User: How does a binder grip a site made largely of loops, where prolines and small hydrophobic side chains sit beside aspartates and exposed backbone? My target is 5-carboxymethyl-2-hydroxymuconate isomerase from Streptomycetaceae, and my binder is a nanobody.

Target: MPHIVVEYSDTLTDAFDRRAFGLALHPVVAKTVDTQVAGCKTRFRRVEDAVLADGAPHHAMIHIEVAILSGRDAETKRELSGAVLEVARAHLAPVPGLTVQTTVNVTDLDRAWYAKDEQVFPA

Starting nanobody: DVQLVESGGGLVQPGGSLRLSCAASGFTGPIFSEGWFRQAPGKEREFIGSIIVKRGITFYAVSEKGRFTISRDNSKNTLYLQMNSLRPEDTAVYYCAAVERLGRGVYTEYWGQGTLVTVSS

Backbone model:
Amino acid sequence: MPHIVVEYSDTLTDAFDRRAFGLALHPVVAKTVDTQVAGCKTRFRRVEDAVLADGAPHHAMIHIEVAILSGRDAETKRELSGAVLEVARAHLAPVPGLTVQTTVNVTDLDRAWYAKDEQVFPA
Amino acid sequence: DVQLVESGGGLVQPGGSLRLSCAASGFTGPIFSEGWFRQAPGKEREFIGSIIVKRGITFYAVSEKGRFTISRDNSKNTLYLQMNSLRPEDTAVYYCAAVERLGRGVYTEYWGQGTLVTVSS
């Protein structure tokens, strides 16, 4: 089941449309790795303080870790990282002079050890 | 029509101060972000600083060393650049830029015509 962790510079709080990104991302991830949107989980971690590049205050970052069940080939993972990057780029508002580095890494969840459950509690 | 009009440029002695204004009008959507740039003759356009309007978050080029301050009067839709301890190398045409949000993921960038700042004894 895809787990997506997004770390982002605090200064991007208004420029990065996180809810819209997550909702747009899930169908793309599900299609790319042949899984279901229902299993996609995206969470956001605000980075309070970071040192980027030469340390100039106009640098900012978004880093995305995408974990999928093992067994996908390299071409699928490369397509996934590219597709995730494109969705992120589309959800970042422009700010004159700001330099934003967006990165994506894809990792395997060990299929042999991954467990999940779903409980629906009646109203 | 969307307009960005810079004002407040002029001749100033080294060590002096100057405040530039950028009045924005004609926008149909909210201004998301704005910035100040400058261009000296024969040089590429140089970033000075920018602001995200909603929370007033500012960014500055390292070269300013705290001499320049960006502020905004949201009621007047006007961006300011306060320049202190001016030097001859600050002589340039100063431009403001604004990014309008027209919709989710839809932005348009606008530029003013510029105002000349000359720092000379």
């Amino acid at each position: 089941m895809p787990h997506i962790v997004v770390e982002y510079s605090d200064t991007l709080t208004d420029a990065f449309d996180r809810r819209a990104f997550g909702l747009a991302l899930h169908p793309v991830v599900a299609k790319t790795v042949d899984t279901q949107v229902a299993g996609c989980k995206t969470r956001f971690r605000r980075v309070e303080d970071a040192v980027l590049a030469d340390g100039a205050p106009h640098h900012a970052m978004i880093h995305i870790e995408v974990a999928i069940l093992s067994g996908r080939d390299a071409e699928t993972k490369r397509e996934l990282s590219g597709a995730v990057l494109e969705v992120a780029r589309a959800h970042l508002a422009p700010v004159p002079g700001l330099t934003v580095q967006t990165t994506v890494n894809v990792t395997d969840l060990d299929r042999a050890w991954y467990a999940k459950d779903e409980q629906v509690f009646p109203a | 029509d969307v307009q960005l009009v810079e004002s407040g440029g002029g001749l100033v002695q080294p060590g002096g101060s100057l405040r530039l204004s950028c009045a924005a009008s004609g926008f149909t959507g909210p201004i998301f972000s704005e910035g100040w740039f400058r261009q000296a003759p024969g040089k590429e356009r140089e970033f000075i600083g920018s602001i995200i309007v909603k929370r007033g978050i500012t960014f500055y080029a390292v070269s300013e060393k705290g001499r320049f301050t960006i502020s905004r009067d949201n009621s007047k839709n006007t961006l300011y650049l306060q320049m202190n301890s001016l030097r001859p190398e600050d002589t340039a045409v100063y431009y403001c830029a604004a990014v309008e949000r027209l919709g989710r993921g839809v932005y348009t960038e606008y530029w003013g015509q510029g105002t000349l700042v000359t720092v000379s004894s």

Reply: It has to cover the nonpolar surface while offering partners to any polar groups it buries. All structures and binding outcomes here are computed, not measured. Numbering is sequential along each chain, with no antibody scheme. Each mutant is compared with the baseline, the best design so far.

User: The nanobody's Ser33, in CDR1, hydrogen-bonds to the backbone of target Pro94 and touches Val95. Its Phe59, in CDR2, rests against target Thr11, His58, Val95 and Leu98. Give me a call on Ser33→Val with Phe59→Thr: keep, cut, or indifferent?

Reply: Cut; predicted binding worsens. No reliable complex emerges, so neither substitution can be singled out.

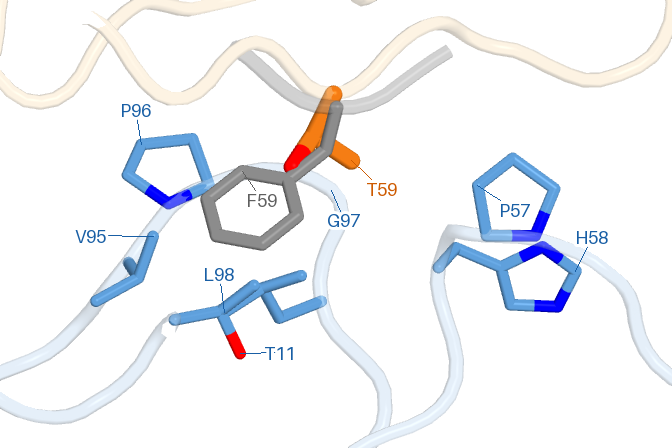
Phe59→Thr, with the old side chain gray, the new one orange, and target residues including Thr11, His58 and Leu98 blue. The close-ups each come from a single predicted structure, whose polar contacts are dashed; a bond that most other predictions lack is treated as absent in the text.

User: In CDR2, Ser50 hydrogen-bonds to the backbone of target Pro96. What's the likely effect of Ser50→Val?

Reply: Likely a loss in predicted binding. The placement is uncertain, but valine has no hydroxyl to make that bond, and its branch may crowd the proline.

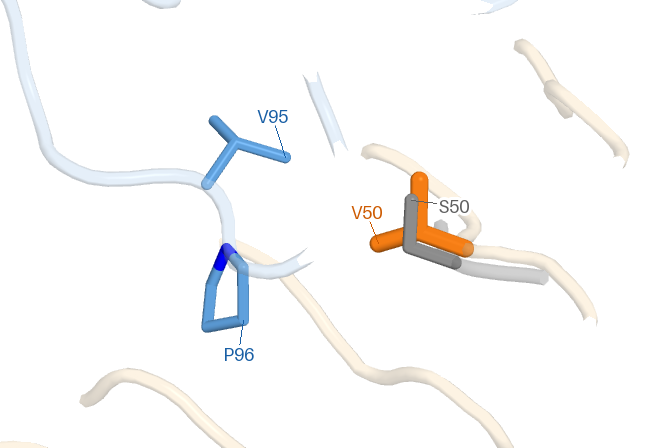
Ser50→Val beside target Val95 and Pro96.

User: Imagine only Phe59→Glu, putting a carboxylate where the ring meets target Val95 and Leu98. How would affinity compare?

Reply: Lower predicted affinity than the baseline, with no dependable geometry. A charge probably pays too much for shedding water beside these nonpolar side chains.

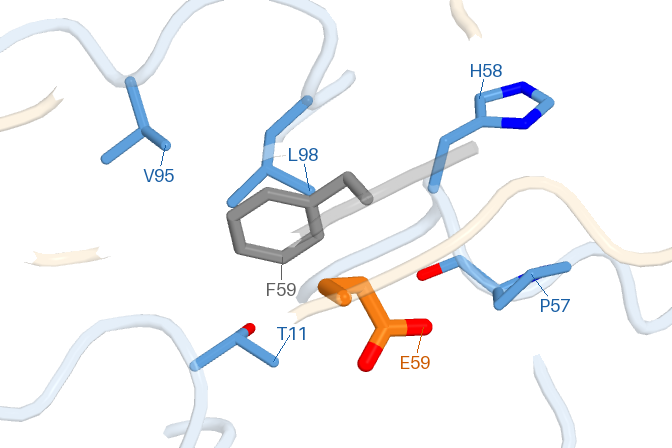
Phe59→Glu near target His58, Val95 and Leu98.

User: Glu34, in CDR1, only grazes target Pro96. Keep, cut, or indifferent on Glu34→Met with Phe59→Asn?

Reply: Cut; modelled binding weakens, and the docking is unresolved. A small polar amide may be a poor replacement for the ring, though methionine could contribute too.

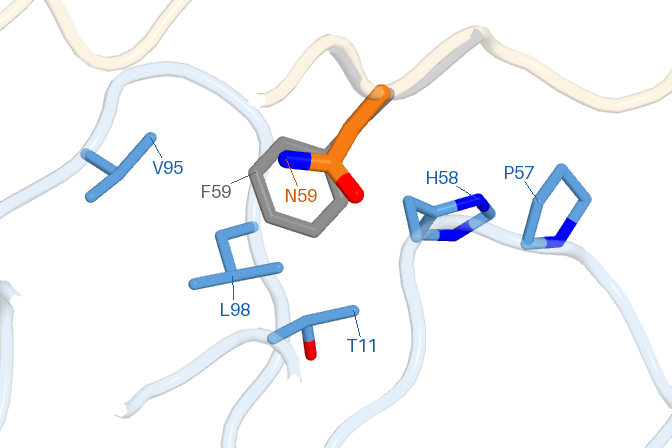
Phe59→Asn, overlaid on the baseline's pose, near target His58, Val95 and Leu98.

User: Tyr107, in CDR3, lies against target Ala93 and Pro94, the stretch that the nanobody's Ser33 bonds to. What should I expect from Ser33→Ala with Tyr107→Lys?

Reply: A loss in computed binding. There is no trustworthy structure to inspect, but a flexible, charged lysine may cover that stretch less well than a ring. Alanine's share is unknown.

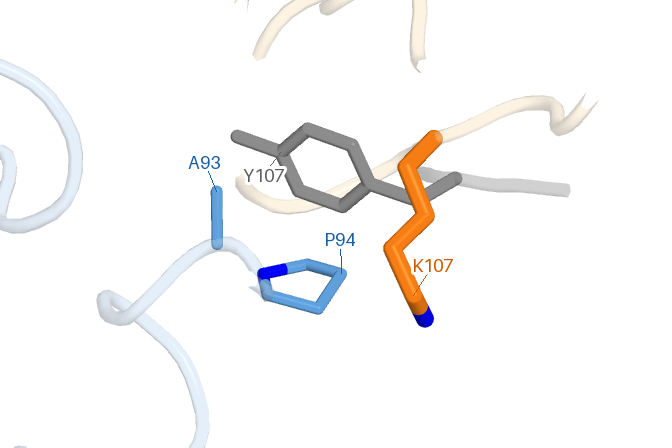
Tyr107→Lys beside target Ala93 and Pro94.

User: Suppose the only change is Phe59→Tyr, adding a hydroxyl to the ring that touches target Thr11 and Leu98. How would affinity compare?

Reply: It is predicted to be lower, without a convincing placement. The hydroxyl may be awkward to accommodate even with the ring retained.

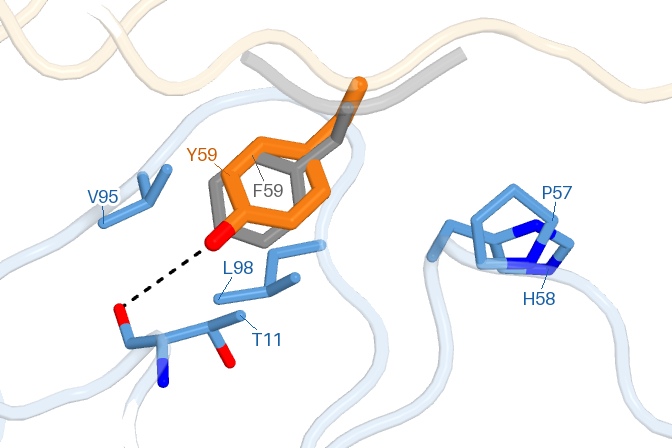
Phe59→Tyr near target Thr11, His58 and Leu98.

User: Give me a call on Ser33→Ala with Phe59→Ile, replacing the hydroxyl that bonds to target Pro94 and the ring beside target Leu98.

Reply: Keep; predicted binding improves, and both enter the baseline. Ala33 loses the hydrogen bond but still touches target Val95, while Ile59 meets target His58 and Leu98. In the framework, Phe37 picks up target Gly97 and Val62 picks up target Pro57, while Phe47 leaves target Pro96. Nonpolar side chains at both positions may let the nanobody settle differently, but neither earns the credit alone.

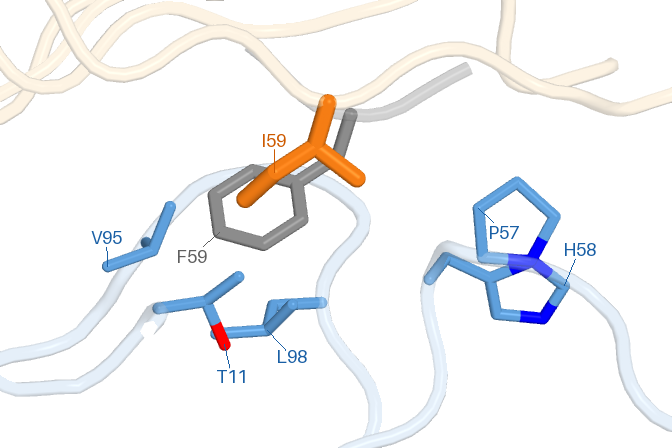
Phe59→Ile near target His58, Val95 and Leu98.

User: Phe32, in CDR1, contacts target Asp14, Ala15 and Ala93. Arg104, in CDR3, forms a salt bridge with target Asp17. What's the likely effect of Phe32→Leu with Arg104→Asn?

Reply: Likely a large loss in predicted binding, with no reliable complex. Leucine offers less surface and asparagine cannot form a salt bridge, so either or both could be responsible.

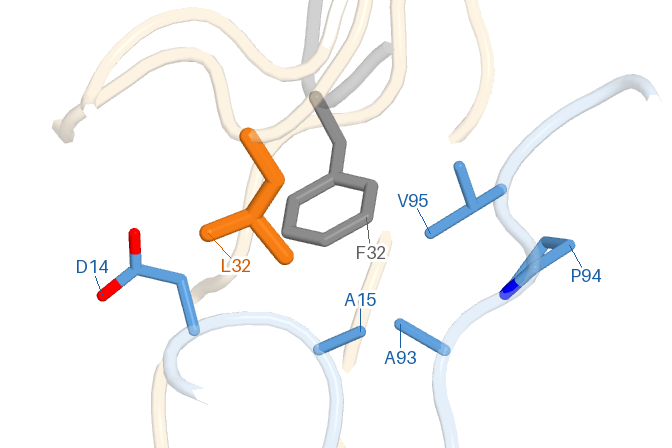
Phe32→Leu near target Asp14, Ala15 and Ala93.

User: Imagine Phe32→Tyr with Tyr107→Glu, changing both rings that touch target Ala93. How would affinity compare?

Reply: Far lower than the baseline in the prediction, and the arrangement is uncertain. Both substitutions bring polar groups toward alanine or proline surfaces, which plausibly costs more than it returns.

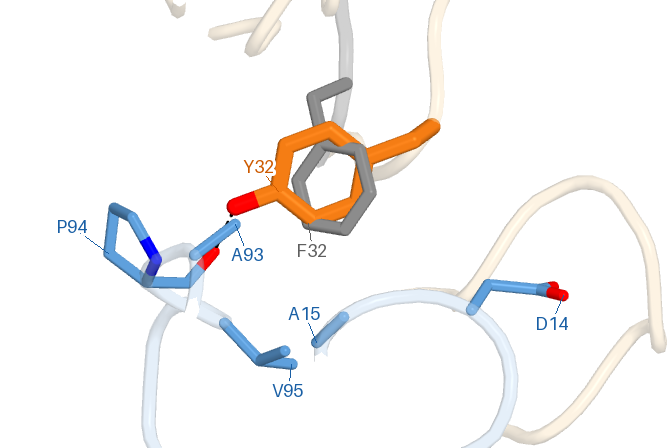
Phe32→Tyr near target Asp14, Ala15 and Ala93.

User: Gly105, in CDR3, has no consistent contact with the target. Keep, cut, or indifferent on Gly105→His?

Reply: Keep; computed binding improves, and His105 joins the baseline. It hydrogen-bonds to target Asp17 and lies against both that residue and target His91. The gain belongs to this substitution, probably because imidazole supplies a polar partner and a packing surface where glycine has no side chain.

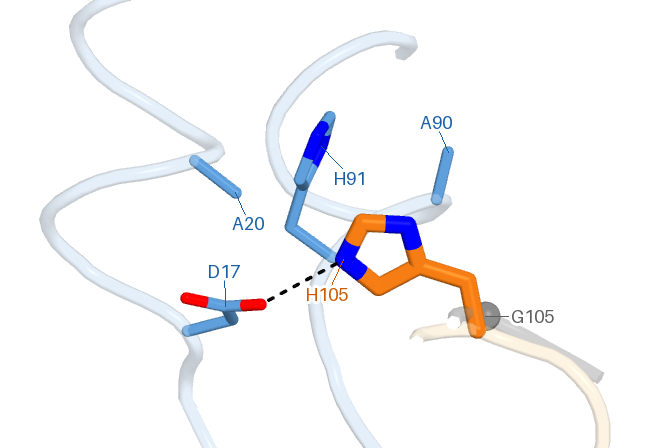
Gly105→His near target Asp17, Ala20, Ala90 and His91.

User: In this baseline, Ile59 touches target Thr11, His58 and Leu98, and Tyr107 still covers target Ala93 and Pro94. What's the likely effect of Ile59→Phe with Tyr107→Phe?

Reply: Likely a gain in modelled binding, so both carry forward. The restored Phe59 adds target Val95 to isoleucine's contacts, and Phe107 keeps tyrosine's partners. Fuller packing at 59, one less hydroxyl to desolvate at 107, or both could explain it.

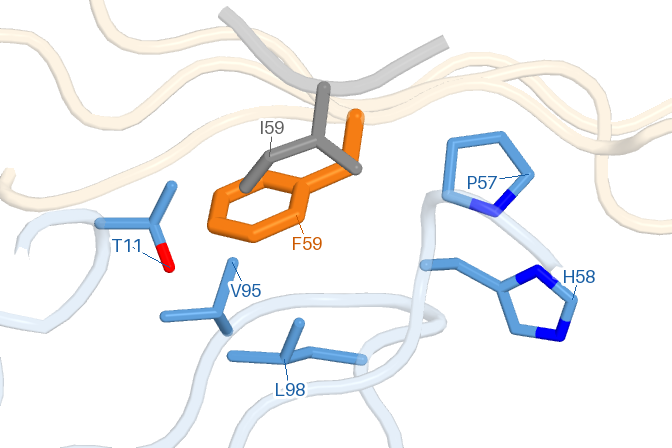
Ile59→Phe near target Thr11, His58, Val95 and Leu98.

User: Ser50 both bonds to and rests on target Pro96. Arg55, also in CDR2, touches target Thr13 and holds Asp14 through a salt bridge and a backbone hydrogen bond. How would affinity compare with Ser50→Ala and Arg55→Tyr?

Reply: Expected affinity is far lower. The mutant cannot be placed reliably, but it lacks both the serine hydroxyl and the arginine charge, suggesting that at least one is an important anchor.

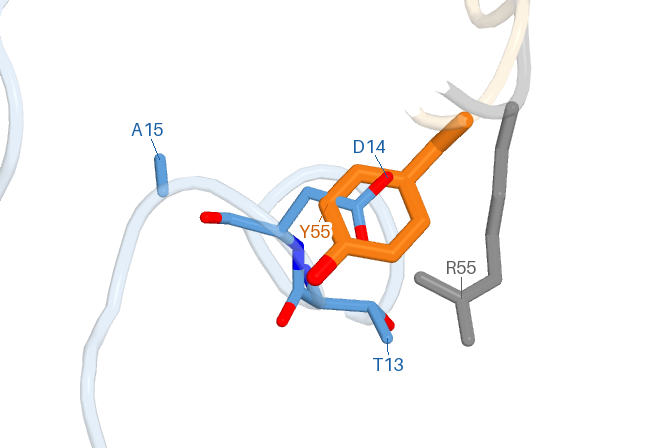
Arg55→Tyr, overlaid on the baseline's pose, near target Thr13, Asp14 and Ala15.

User: Phe59 again spans the target patch around Val95, while His105 bonds to target Asp17 and touches His91. Your call on Phe59→Thr with His105→Tyr?

Reply: Cut; predicted binding worsens sharply. Thr59 reaches only target Leu98. Tyr105 touches and hydrogen-bonds to target His91, but the bond to Asp17 is gone. The nanobody's Arg55 also comes near the like-charged target Arg18, and its Ser50 loses packing against target Pro96. Thinner hydrophobic coverage is a plausible cause, though not separable from the rest.

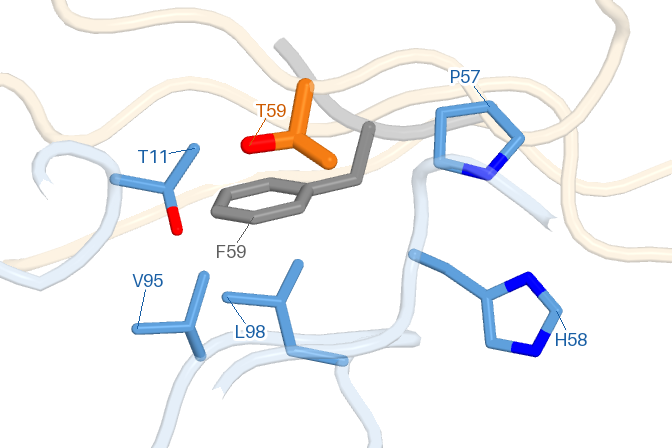
Phe59→Thr near target His58, Val95 and Leu98.

User: What's the likely effect of Phe59→Tyr with Phe107→Tyr, adding hydroxyls to the rings on target Val95 and Pro94, respectively?

Reply: A large predicted loss. Both rings keep their partners, Tyr59 adds a hydrogen bond to the backbone of target Thr11, and His105 gains packing against target Asp17. These contacts don't explain the result. Burying hydroxyls may be costly, which would fit the earlier Phe59→Tyr mutant.

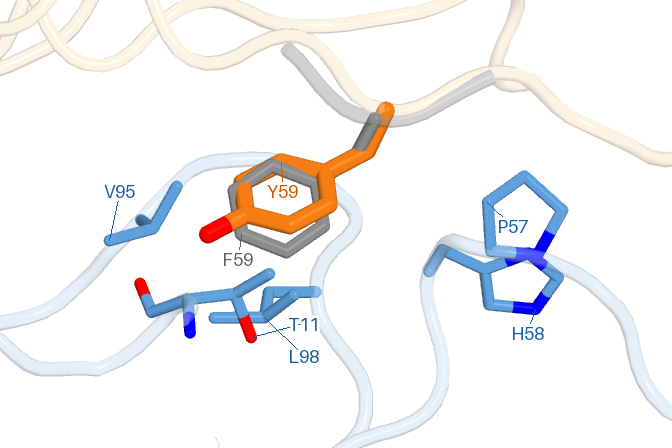
Phe59→Tyr near target Thr11, His58 and Val95.

User: Imagine only Glu34→Ala, shortening a side chain that just brushes target Pro96. How would affinity compare?

Reply: Predicted affinity is roughly unchanged, so the baseline retains Glu34. Alanine is similarly marginal to the interface, although Ser50 loses its packing against target Pro96. The glutamate seems to contribute little.

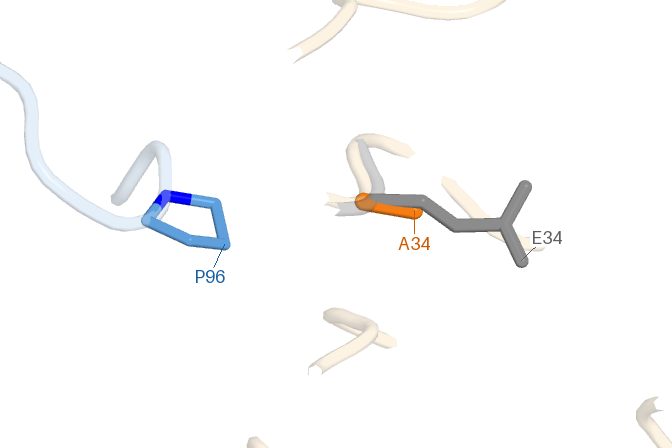
Glu34→Ala beside target Pro96.

User: Ala33 touches target Val95, and Lys54, in CDR2, leans on target Asp14. Keep, cut, or indifferent on Ala33→Ser with Lys54→Gln?

Reply: Cut; modelled binding is much worse. Ser33 regains its bond to the backbone of target Pro94 and still touches Val95, but Gln54 makes no lasting contact, and Ser50 loses packing against target Pro96. Removing a positive charge near an aspartate may hurt, as may burying the serine hydroxyl.

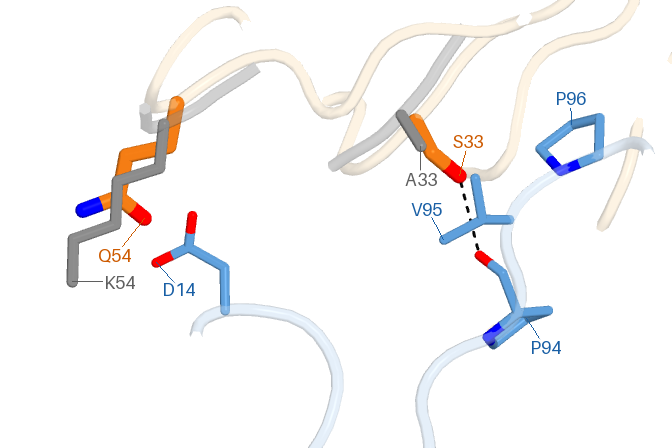
Ala33→Ser and Lys54→Gln near target Asp14, Pro94, Val95 and Pro96.

User: Val99, in CDR3, sits against target Pro96. What's the likely effect of Val99→Ala?

Reply: Likely a large loss in computed binding. Ala99 only skims target Pro94. The nanobody's Ile52 gains contact with target Asp14 while its Lys54 loses it, and its Ser50 no longer packs against target Pro96. Valine's branch probably fills space that helps seat the target loop.

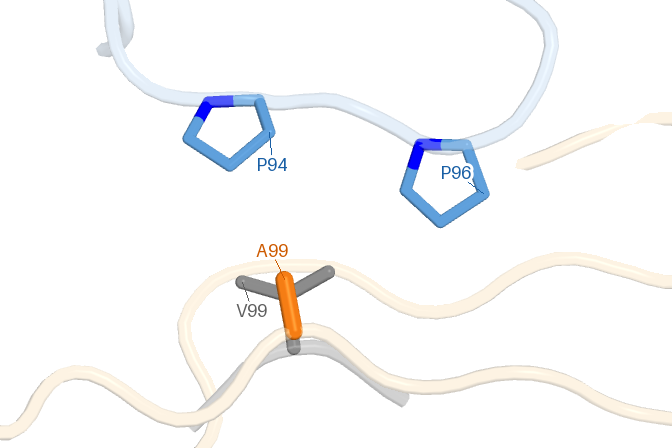
Val99→Ala beside target Pro94 and Pro96.

User: Which design comes out best overall?

Reply: The one carrying Ser33→Ala, Gly105→His and Tyr107→Phe, with phenylalanine back at 59. Its predicted binding is far better than the starting nanobody's, and its interface is modelled with confidence.

Final nanobody: DVQLVESGGGLVQPGGSLRLSCAASGFTGPIFAEGWFRQAPGKEREFIGSIIVKRGITFYAVSEKGRFTISRDNSKNTLYLQMNSLRPEDTAVYYCAAVERLGRHVFTEYWGQGTLVTVSS

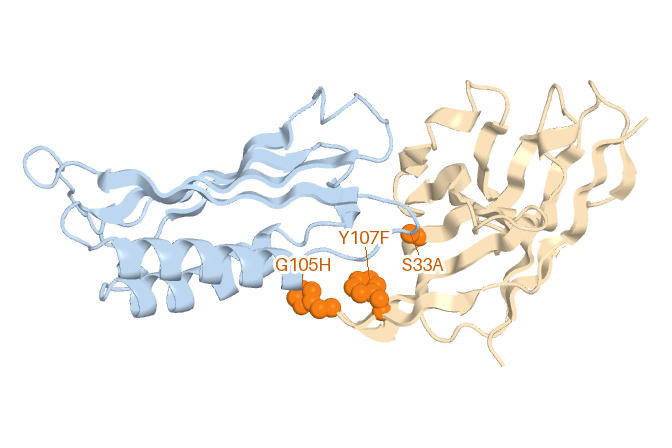
The final complex, with the target pale blue, the nanobody pale orange, and side chains that differ from the start as orange spheres.

User: What does this target want from a binder?

Reply: The predictions favor nonpolar cover for the target loop from Ala93 to Leu98. The nanobody supplies it through Phe32, Ala33, Phe59, Val99 and Phe107, supported by Phe37, Phe47 and Ile52, with Ser50 bonding to the loop's backbone. Single substitutions support Ser50, Phe59 and Val99, whereas the case for Phe32, Ala33 and Phe107 rests on paired changes.

At the acidic edge, they favor positive charges and hydrogen-bond donors: Lys54 and Arg55 against target Asp14, and Arg104 and His105 against target Asp17. Of these, only histidine's benefit is isolated.

They argue against polar side chains at nanobody position 59, even tyrosine, against shrinking Val99 or replacing Ser50, and more tentatively against charge at 107 or removing the positive residues. An extra hydrogen bond is no guarantee of better predicted binding, especially where it brings a hydroxyl onto the nonpolar patch.